# A minibinder against a Bacillota DUF177 domain-containing protein

Target sequence: MNIDITRLKHGIMSSISLDENLDTTNVDLNNTGILDLKDIKIIGNITKDNMDNYMLDVKLSGIMVLPCSITLKPVDYEFSTEILGNIEEMLEEINEIHKKTENTIDIFPIIWENILMEIPIKVTSLDALNENISGDGWRLVTEDEEVKECNAFDKLKDLL

Starting binder sequence: HSGYTFEIIEIEEVGKGLYRATVLVRTKKRIFILTGPFSPSKYSSKKFLKKVDKVAEELEKAFN

Predicted starting complex, target first:
Amino acid sequence: MNIDITRLKHGIMSSISLDENLDTTNVDLNNTGILDLKDIKIIGNITKDNMDNYMLDVKLSGIMVLPCSITLKPVDYEFSTEILGNIEEMLEEINEIHKKTENTIDIFPIIWENILMEIPIKVTSLDALNENISGDGWRLVTEDEEVKECNAFDKLKDLL
Amino acid sequence: HSGYTFEIIEIEEVGKGLYRATVLVRTKKRIFILTGPFSPSKYSSKKFLKKVDKVAEELEKAFN
Repeated sequence: MNIDITRLKHGIMSSISLDENLDTTNVDLNNTGILDLKDIKIIGNITKDNMDNYMLDVKLSGIMVLPCSITLKPVDYEFSTEILGNIEEMLEEINEIHKKTENTIDIFPIIWENILMEIPIKVTSLDALNENISGDGWRLVTEDEEVKECNAFDKLKDLL
Repeated sequence: HSGYTFEIIEIEEVGKGLYRATVLVRTKKRIFILTGPFSPSKYSSKKFLKKVDKVAEELEKAFN
């Protein structure tokens, strides 16, 4: 997602508005556990601060299709998060090679990292809890689910 | 200040540039293991730790 920053760079505009749909057709989902991405939207702005930093302030929202932890059937998981920070600093920390153009910046690596971070946290209790409890961005895995997922490895451990 | 603590006990690279963190959470009465997506970047690791702190707070309230 290349953004033309010419007008912001030269002080013609105080902000650049973003209202974009992310094209996900060629996104590599290997090793992510994500089955599909749908309706990914980026809404917000880019500004230049008093220190000549380009600041991203956007809401990232959409749907990721995940396997159900019990049945492995596809389920839609809606997510929404905020991305706020110095664009060049975030890109440097991701170790991404930027295309050096004077007037454009590619924010896709930032968007992608934030999509990956919205994959729900799996919570396991060491105590035997049988409650289906979840929150925003996490789910408690019950002891019964944990036992089912590990049974194949336990059989192998008995042979070693 | 809170009734819980947490620490990252493992970070595993599960693909090229893809990481998984394992976090131990201790509440007053219970111990939880959290696993989730992680990135070593300063921005993303801070965001991850804030998310873990929120989850730990919710677990403390729900089970204590």

The site on this Bacillota protein spanned a strand and a helical patch. The 64-residue binder laid its third strand along target residues 122 to 126. The start of its helix met target Glu93, Glu113 and Met117, and the far end reached target Trp138. Below, residues numbered above 64 are the target's, and the rest are the binder's unless marked otherwise.

None of these binders was made or assayed, so all structures and binding effects are predictions.

## The helix and third strand

The Ser41Thr, Lys51Arg mutant was a keeper, predicted to bind better than the start. Thr41 added contact with Ile94 but lacked serine's hydrogen bond to Glu113. Lys51 had bonded to the backbone of Met117, and arginine, with its branched tip, also reached the backbones of Ile119 and Gly137. Either swap may have helped, and this became the working design.

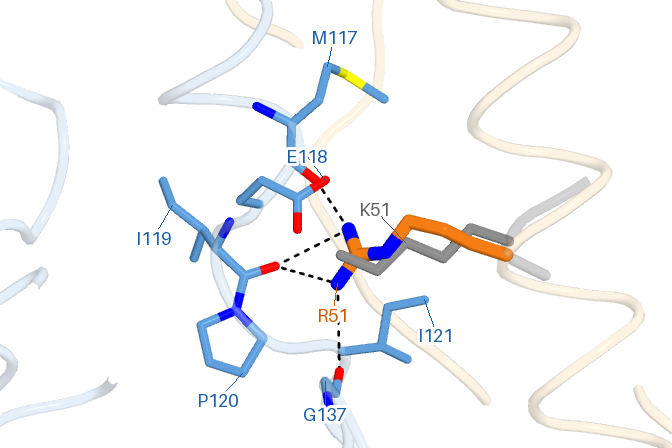
Lys51Arg near target Met117, Ile119 and Gly137, with the old side chain gray, the new one orange and target residues blue. In every panel, a dashed line is a polar contact in that particular model; the text counts only contacts that most of the models share.

Against the target, Arg30Lys with Glu58Arg made for a worse predicted binder. Lys30, in a loop, kept the salt bridge to Asp127 but lost Leu129. On the helix, Arg58 traded glutamate's hydrogen bond and packing with Trp138 for contacts with Leu159 and Leu160, apparently a poor exchange.

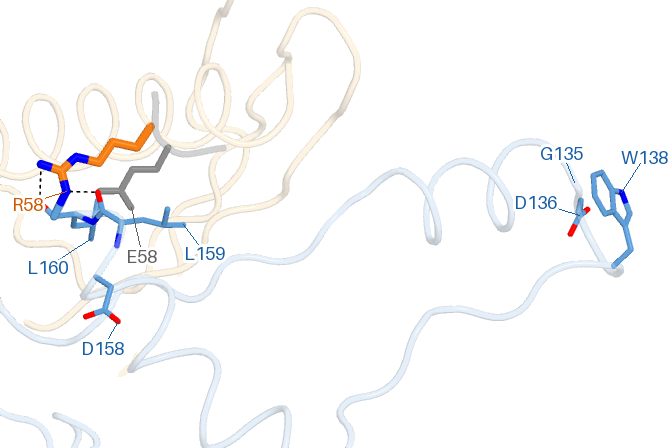
Glu58Arg near target Trp138, Leu159 and Leu160.

The Leu34Tyr, Phe48Ala mutant lost much of its predicted affinity and could not be placed reliably on the target. Strand residue Leu34 had rested against Ile121 and Val123, and helix residue Phe48 against Met117. Tyrosine may have crowded the first spot, or alanine left a hollow at the second.

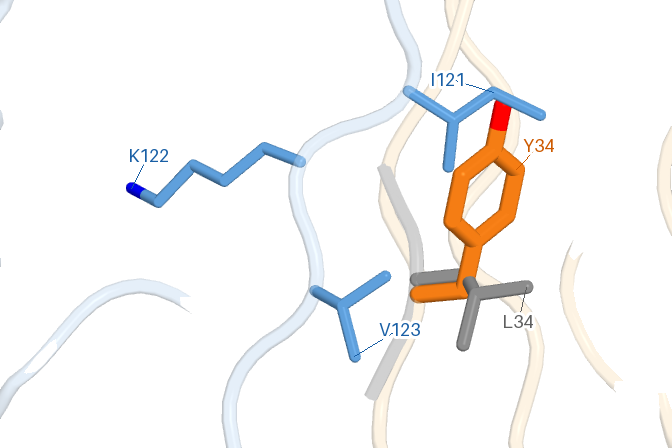
Leu34Tyr laid onto the earlier pose, beside target Ile121 and Val123.

The Ser2Pro, Pro37Ile mutant was modelled to bind better and became the working design. Position 2 had no lasting target contact either way. In the third strand, Ile37 kept only Ile119, where proline had also touched Leu116 and Met117, so its contacts did not explain the gain. Isoleucine may simply suit a strand better. Elsewhere, Lys42 gained packing and a backbone-to-backbone hydrogen bond with Glu93.

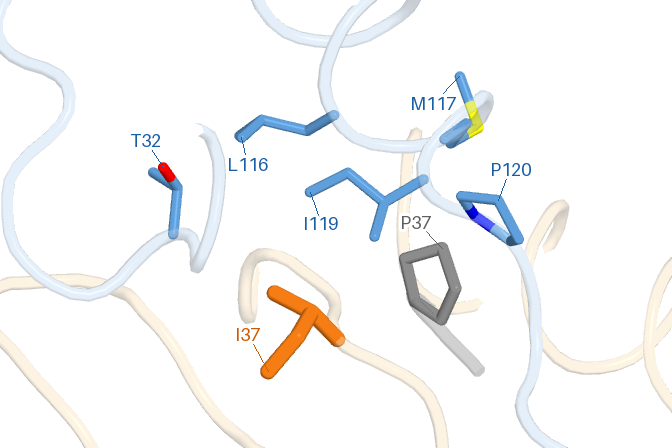
Pro37Ile near target Leu116, Met117 and Ile119.

Ile31Val with Arg51Lys made for an essentially unchanged binder in the prediction, and was not adopted. Val31 preserved the strand's contacts with Leu126 and Asp127, while Lys51 matched arginine's bonds to the Met117 and Ile119 backbones. Either basic residue therefore seemed adequate at 51.

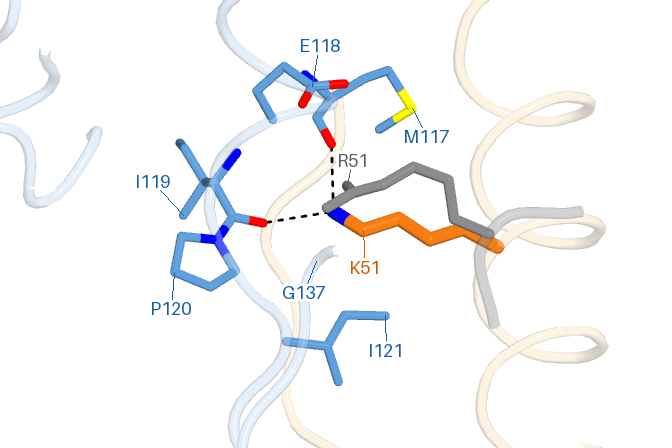
Arg51Lys near target Met117, Ile119 and Ile121.

## The helix ends and adjoining strands

The Tyr43His, Leu59Val mutant lost a great deal of predicted affinity. At the start of the helix, Tyr43 had nestled among Met90, Glu93, Ile94, Glu113, Asn114 and Met117, hydrogen bonding to Asn114. The smaller histidine kept only a backbone bond to Glu93. Val59 still touched Val123 and added Trp138, making position 43 the likelier cause.

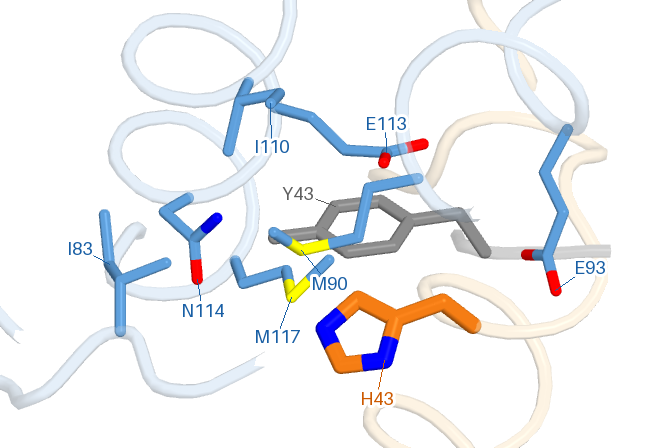
Tyr43His near target Met90, Glu93 and Asn114.

The Gly15Asn, Arg30Leu mutant was dropped, with far worse predicted binding and no dependable pose. Gly15, in the first strand, had only grazed target Asn31, and Arg30 had only grazed Asp127. Such faint contacts left the result unexplained, although leucine could not offer that aspartate a countercharge.

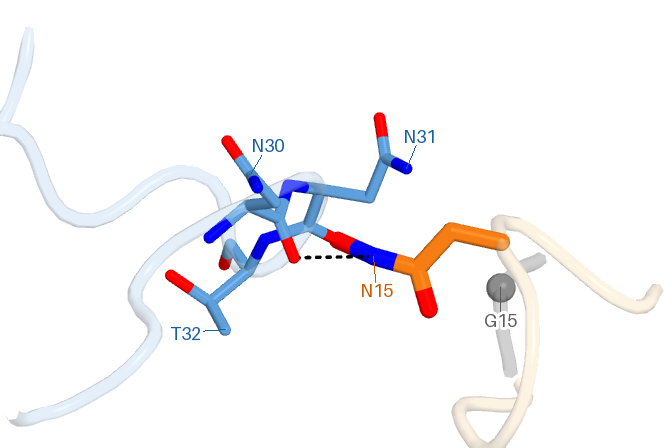
Gly15Asn near target Asn30, Asn31 and Thr32.

Ile31Val with Tyr43Arg made for a worse modelled binder. Val31 held on to Leu126, though it lost a backbone bond to Asp127. Arg43 retained just Met90 and a backbone bond to Glu93. Since Val31 had been tolerated earlier, the missing ring probably mattered more.

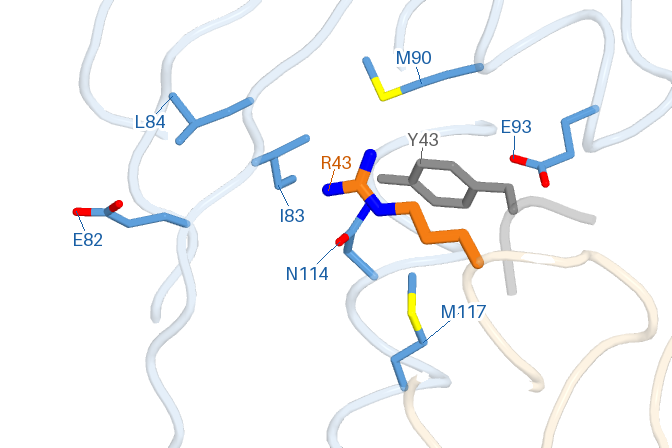
Tyr43Arg near target Met90, Glu93 and Asn114.

The Phe32Gln, Ile33Thr mutant suffered a large loss of predicted affinity. Gln32 stayed beside Ser125 but gave up Val123, and Thr33 kept its backbone pairing with Thr124 but gave up Leu126. Strand pairing alone seemed insufficient once these side chains turned polar.

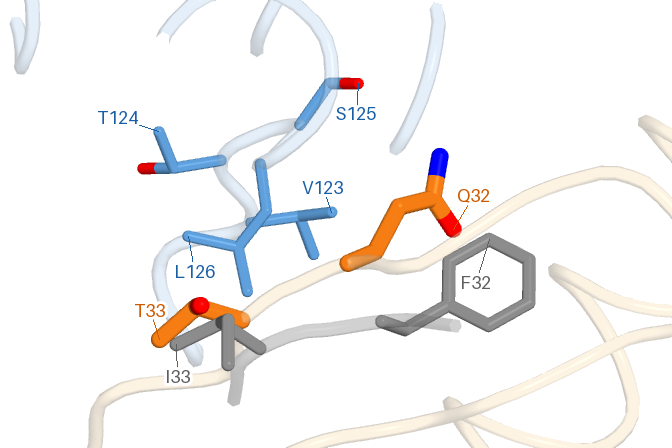
Phe32Gln and Ile33Thr along target Val123 to Leu126.

The Thr41Ser, Lys42Phe mutant was predicted to bind worse and was set aside. Ser41 still touched Ile94 but lost the hydrogen bond to Glu113. Phe42 reproduced lysine's contacts with Glu93, though without a positive charge beside that acid. Either loss could have contributed.

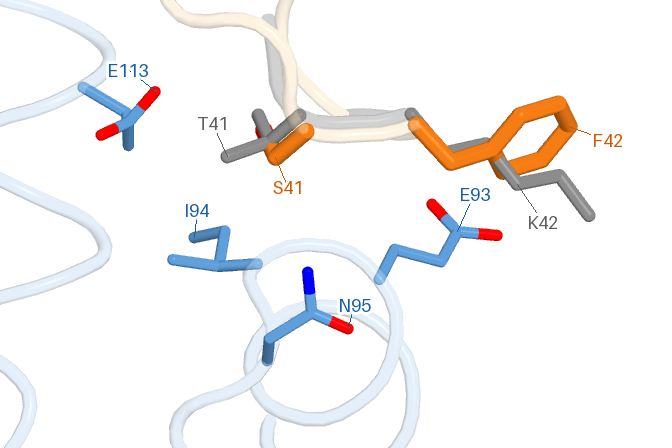
Thr41Ser and Lys42Phe near target Glu93, Ile94 and Glu113.

## The middle of the helix and its neighbours

Together, Pro40Ser, Lys54Arg and Val55Ile made for a better predicted binder, which became the working design. Loop position 40 stayed clear of the target. Arg54 hydrogen bonded to the Asp136 backbone, where lysine had found no steady partner. Val55 had only brushed Ile121 and Val123, whereas the larger isoleucine settled against Ile121 and Trp138. Both helix swaps plausibly helped through longer reach.

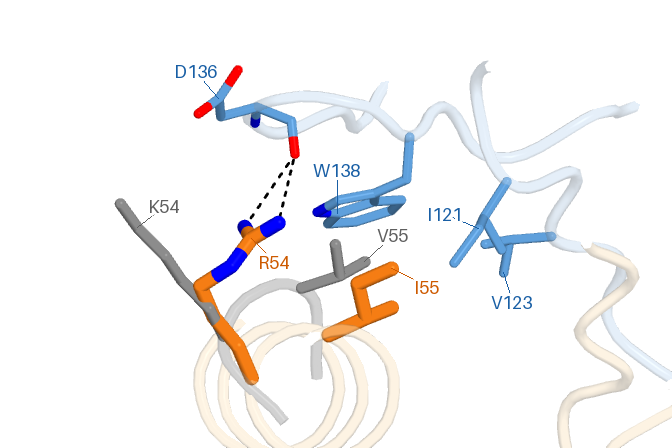
Val55Ile and Lys54Arg near target Ile121, Asp136 and Trp138.

The Phe32Leu, Arg54Asn, Ile55Phe mutant lost heavily in computed affinity. Phe32 had covered Val123, Ser125, Leu129 and Leu140, but leucine reached only Ser125. The short Asn54 missed Asp136, and Phe55 exchanged Trp138 for Val123. No single swap could be blamed.

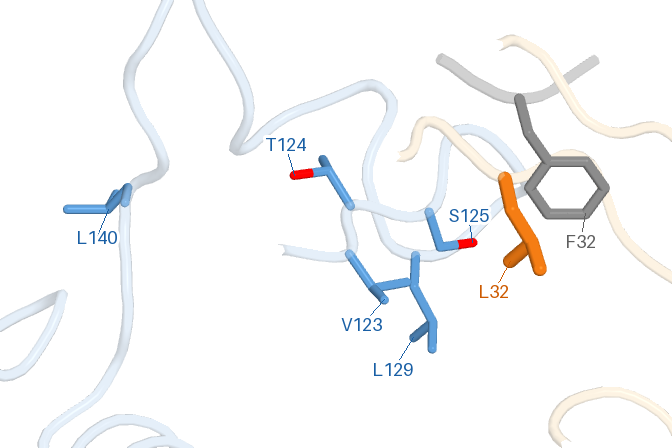
Phe32Leu near target Val123, Ser125, Leu129 and Leu140.

The Phe32Leu, Tyr43Trp, Arg51Tyr mutant was another drop, expected to bind far worse. No trustworthy pose emerged, so its new contacts were unknown. It shrank the side chain facing Val123, enlarged the one beside Met90 and removed the arginine that bonded to the target's backbone, any of which could have hurt.

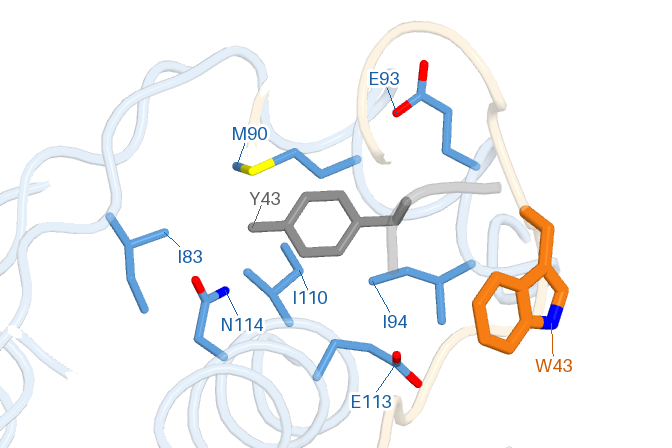
Tyr43Trp laid onto the earlier pose, near target Met90, Glu93 and Asn114.

## Around the first and last helical turns

Ile33Phe, Thr41Glu and Tyr43Leu made for a much worse predicted binder. Phe33 added contacts with Leu126 and Leu160. Glu41, however, lost Ile94 and Glu113, perhaps repelled by the acidic surface. Leu43 stayed against Glu93 and Ile94 but no longer reached Met90, Glu113 or Asn114.

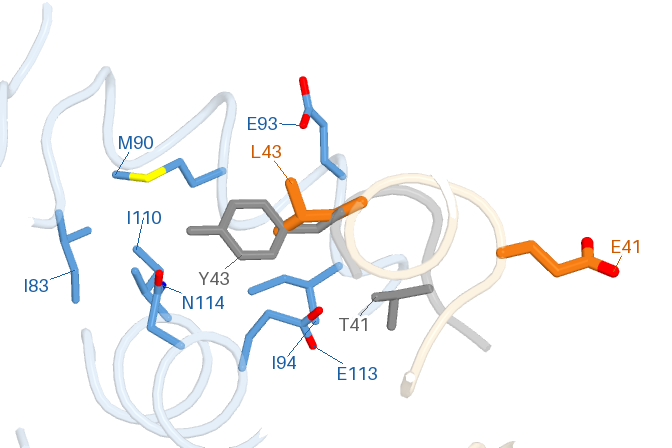
Tyr43Leu and Thr41Glu near target Glu93, Ile94 and Glu113.

The Tyr43Arg, Ser44Ala, Ala62Glu mutant lost predicted affinity. Ala44 leaned on Met117, which serine had only skimmed, and Glu62 touched Ile133 as alanine had. Arg43 formed a salt bridge to Glu93 but lost the bond to Asn114, while Lys46 lost its own bridge to Glu93. The new charge apparently could not replace the ring.

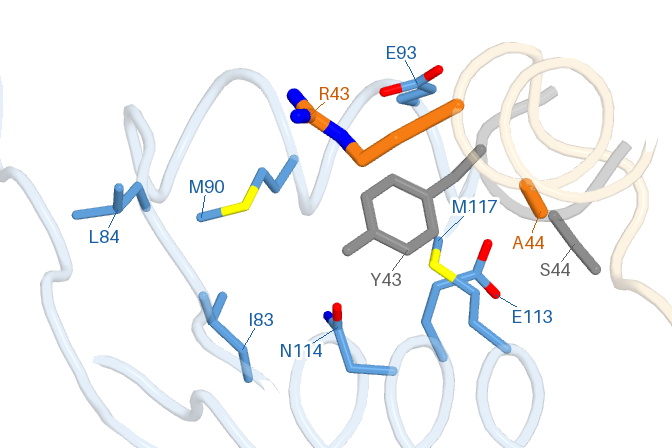
Tyr43Arg and Ser44Ala near target Glu93, Asn114 and Met117.

The Val14Leu, Leu59Lys mutant was rejected, with much weaker predicted binding and a shifted pose. First-strand position 14 remained at the fringe of target Asn31. Lys59 kept Val123 but lost Trp138, and Phe32 slipped off Val123. A charge probably fitted poorly in this hydrophobic patch.

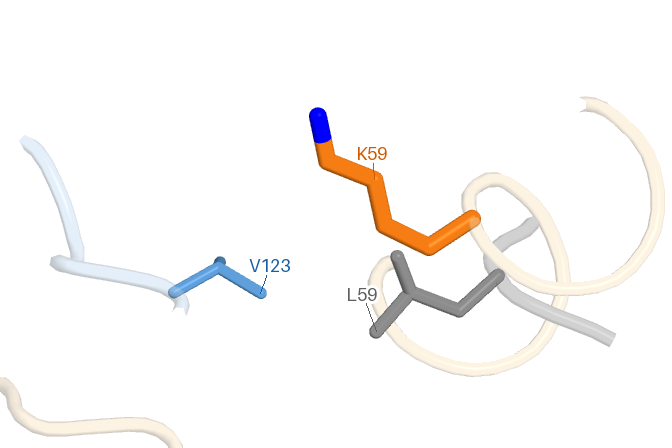
Leu59Lys near target Val123, with the old binder laid onto the new pose.

Tyr43Lys with Ile55Tyr also made for a far worse modelled binder. Tyr55 retained Ile121 and Trp138 and added Gly137. Lys43 touched only Met117, and Lys42 and Lys46 lost contacts with Glu93. The damage seemed to centre on the start of the helix.

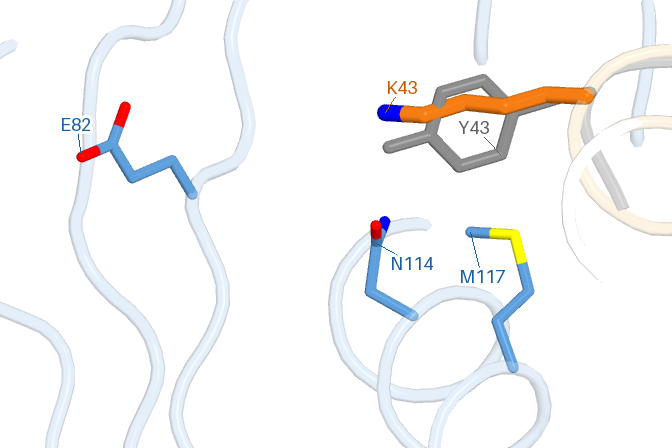
Tyr43Lys near target Asn114 and Met117, with the old binder laid onto the new pose.

The Ser39Pro, Tyr43Arg mutant lost affinity in the prediction. At the end of the third strand, Pro39 replaced a hydrogen bond to Glu113 with packing against Glu113, Leu116 and Met117. Arg43 again bridged to Glu93 but missed Ile94 and Asn114, consistent with a poorer fit than tyrosine's.

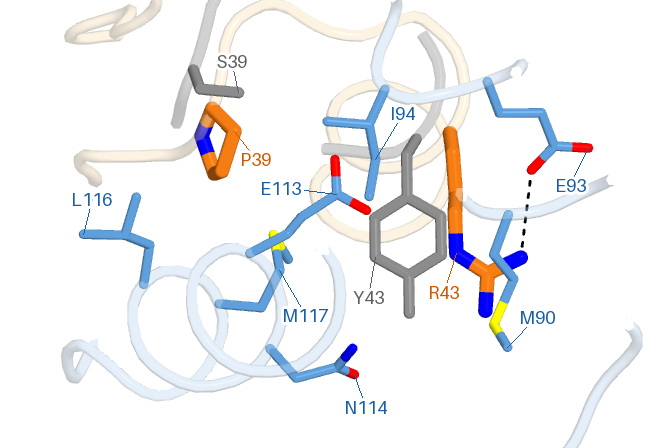
Tyr43Arg and Ser39Pro near target Glu93, Glu113 and Met117.

## The whole interface

The best design carried Ser2Pro, Pro37Ile, Pro40Ser, Ser41Thr, Lys51Arg, Lys54Arg and Val55Ile. It was predicted to bind far better than the start, with a confidently modelled interface.

Final binder sequence: HPGYTFEIIEIEEVGKGLYRATVLVRTKKRIFILTGIFSSTKYSSKKFLKRVDRIAEELEKAFN

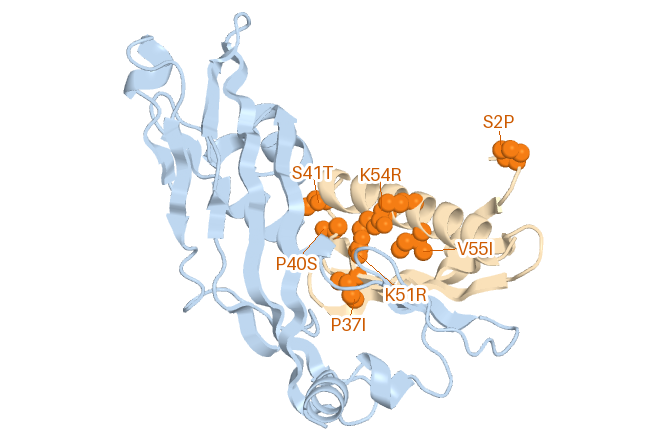
The final complex, with the target pale blue, the binder pale orange and side chains that differ from the start as orange spheres.

Every mutant combined swaps, so preferences at single positions remain inferences. The predictions favored backbone pairing of binder residues 31, 33 and 35 with the target strand, supported by hydrophobic Phe32 and Leu34. At the helical patch, they favored tyrosine at 43 for both packing and hydrogen bonding, with threonine at 41 and lysines near Glu93. Along the helix, they favored arginine or lysine at 51 and arginine at 54 to reach the target's backbone, with aliphatic Ile55 and Leu59 and hydrogen-bonding Glu58 against Trp138.

Every mutant replacing Tyr43 or Phe32 was predicted to bind worse. The predictions also argued for avoiding an acid at 41, an aromatic ring at 55 and a charge at 59.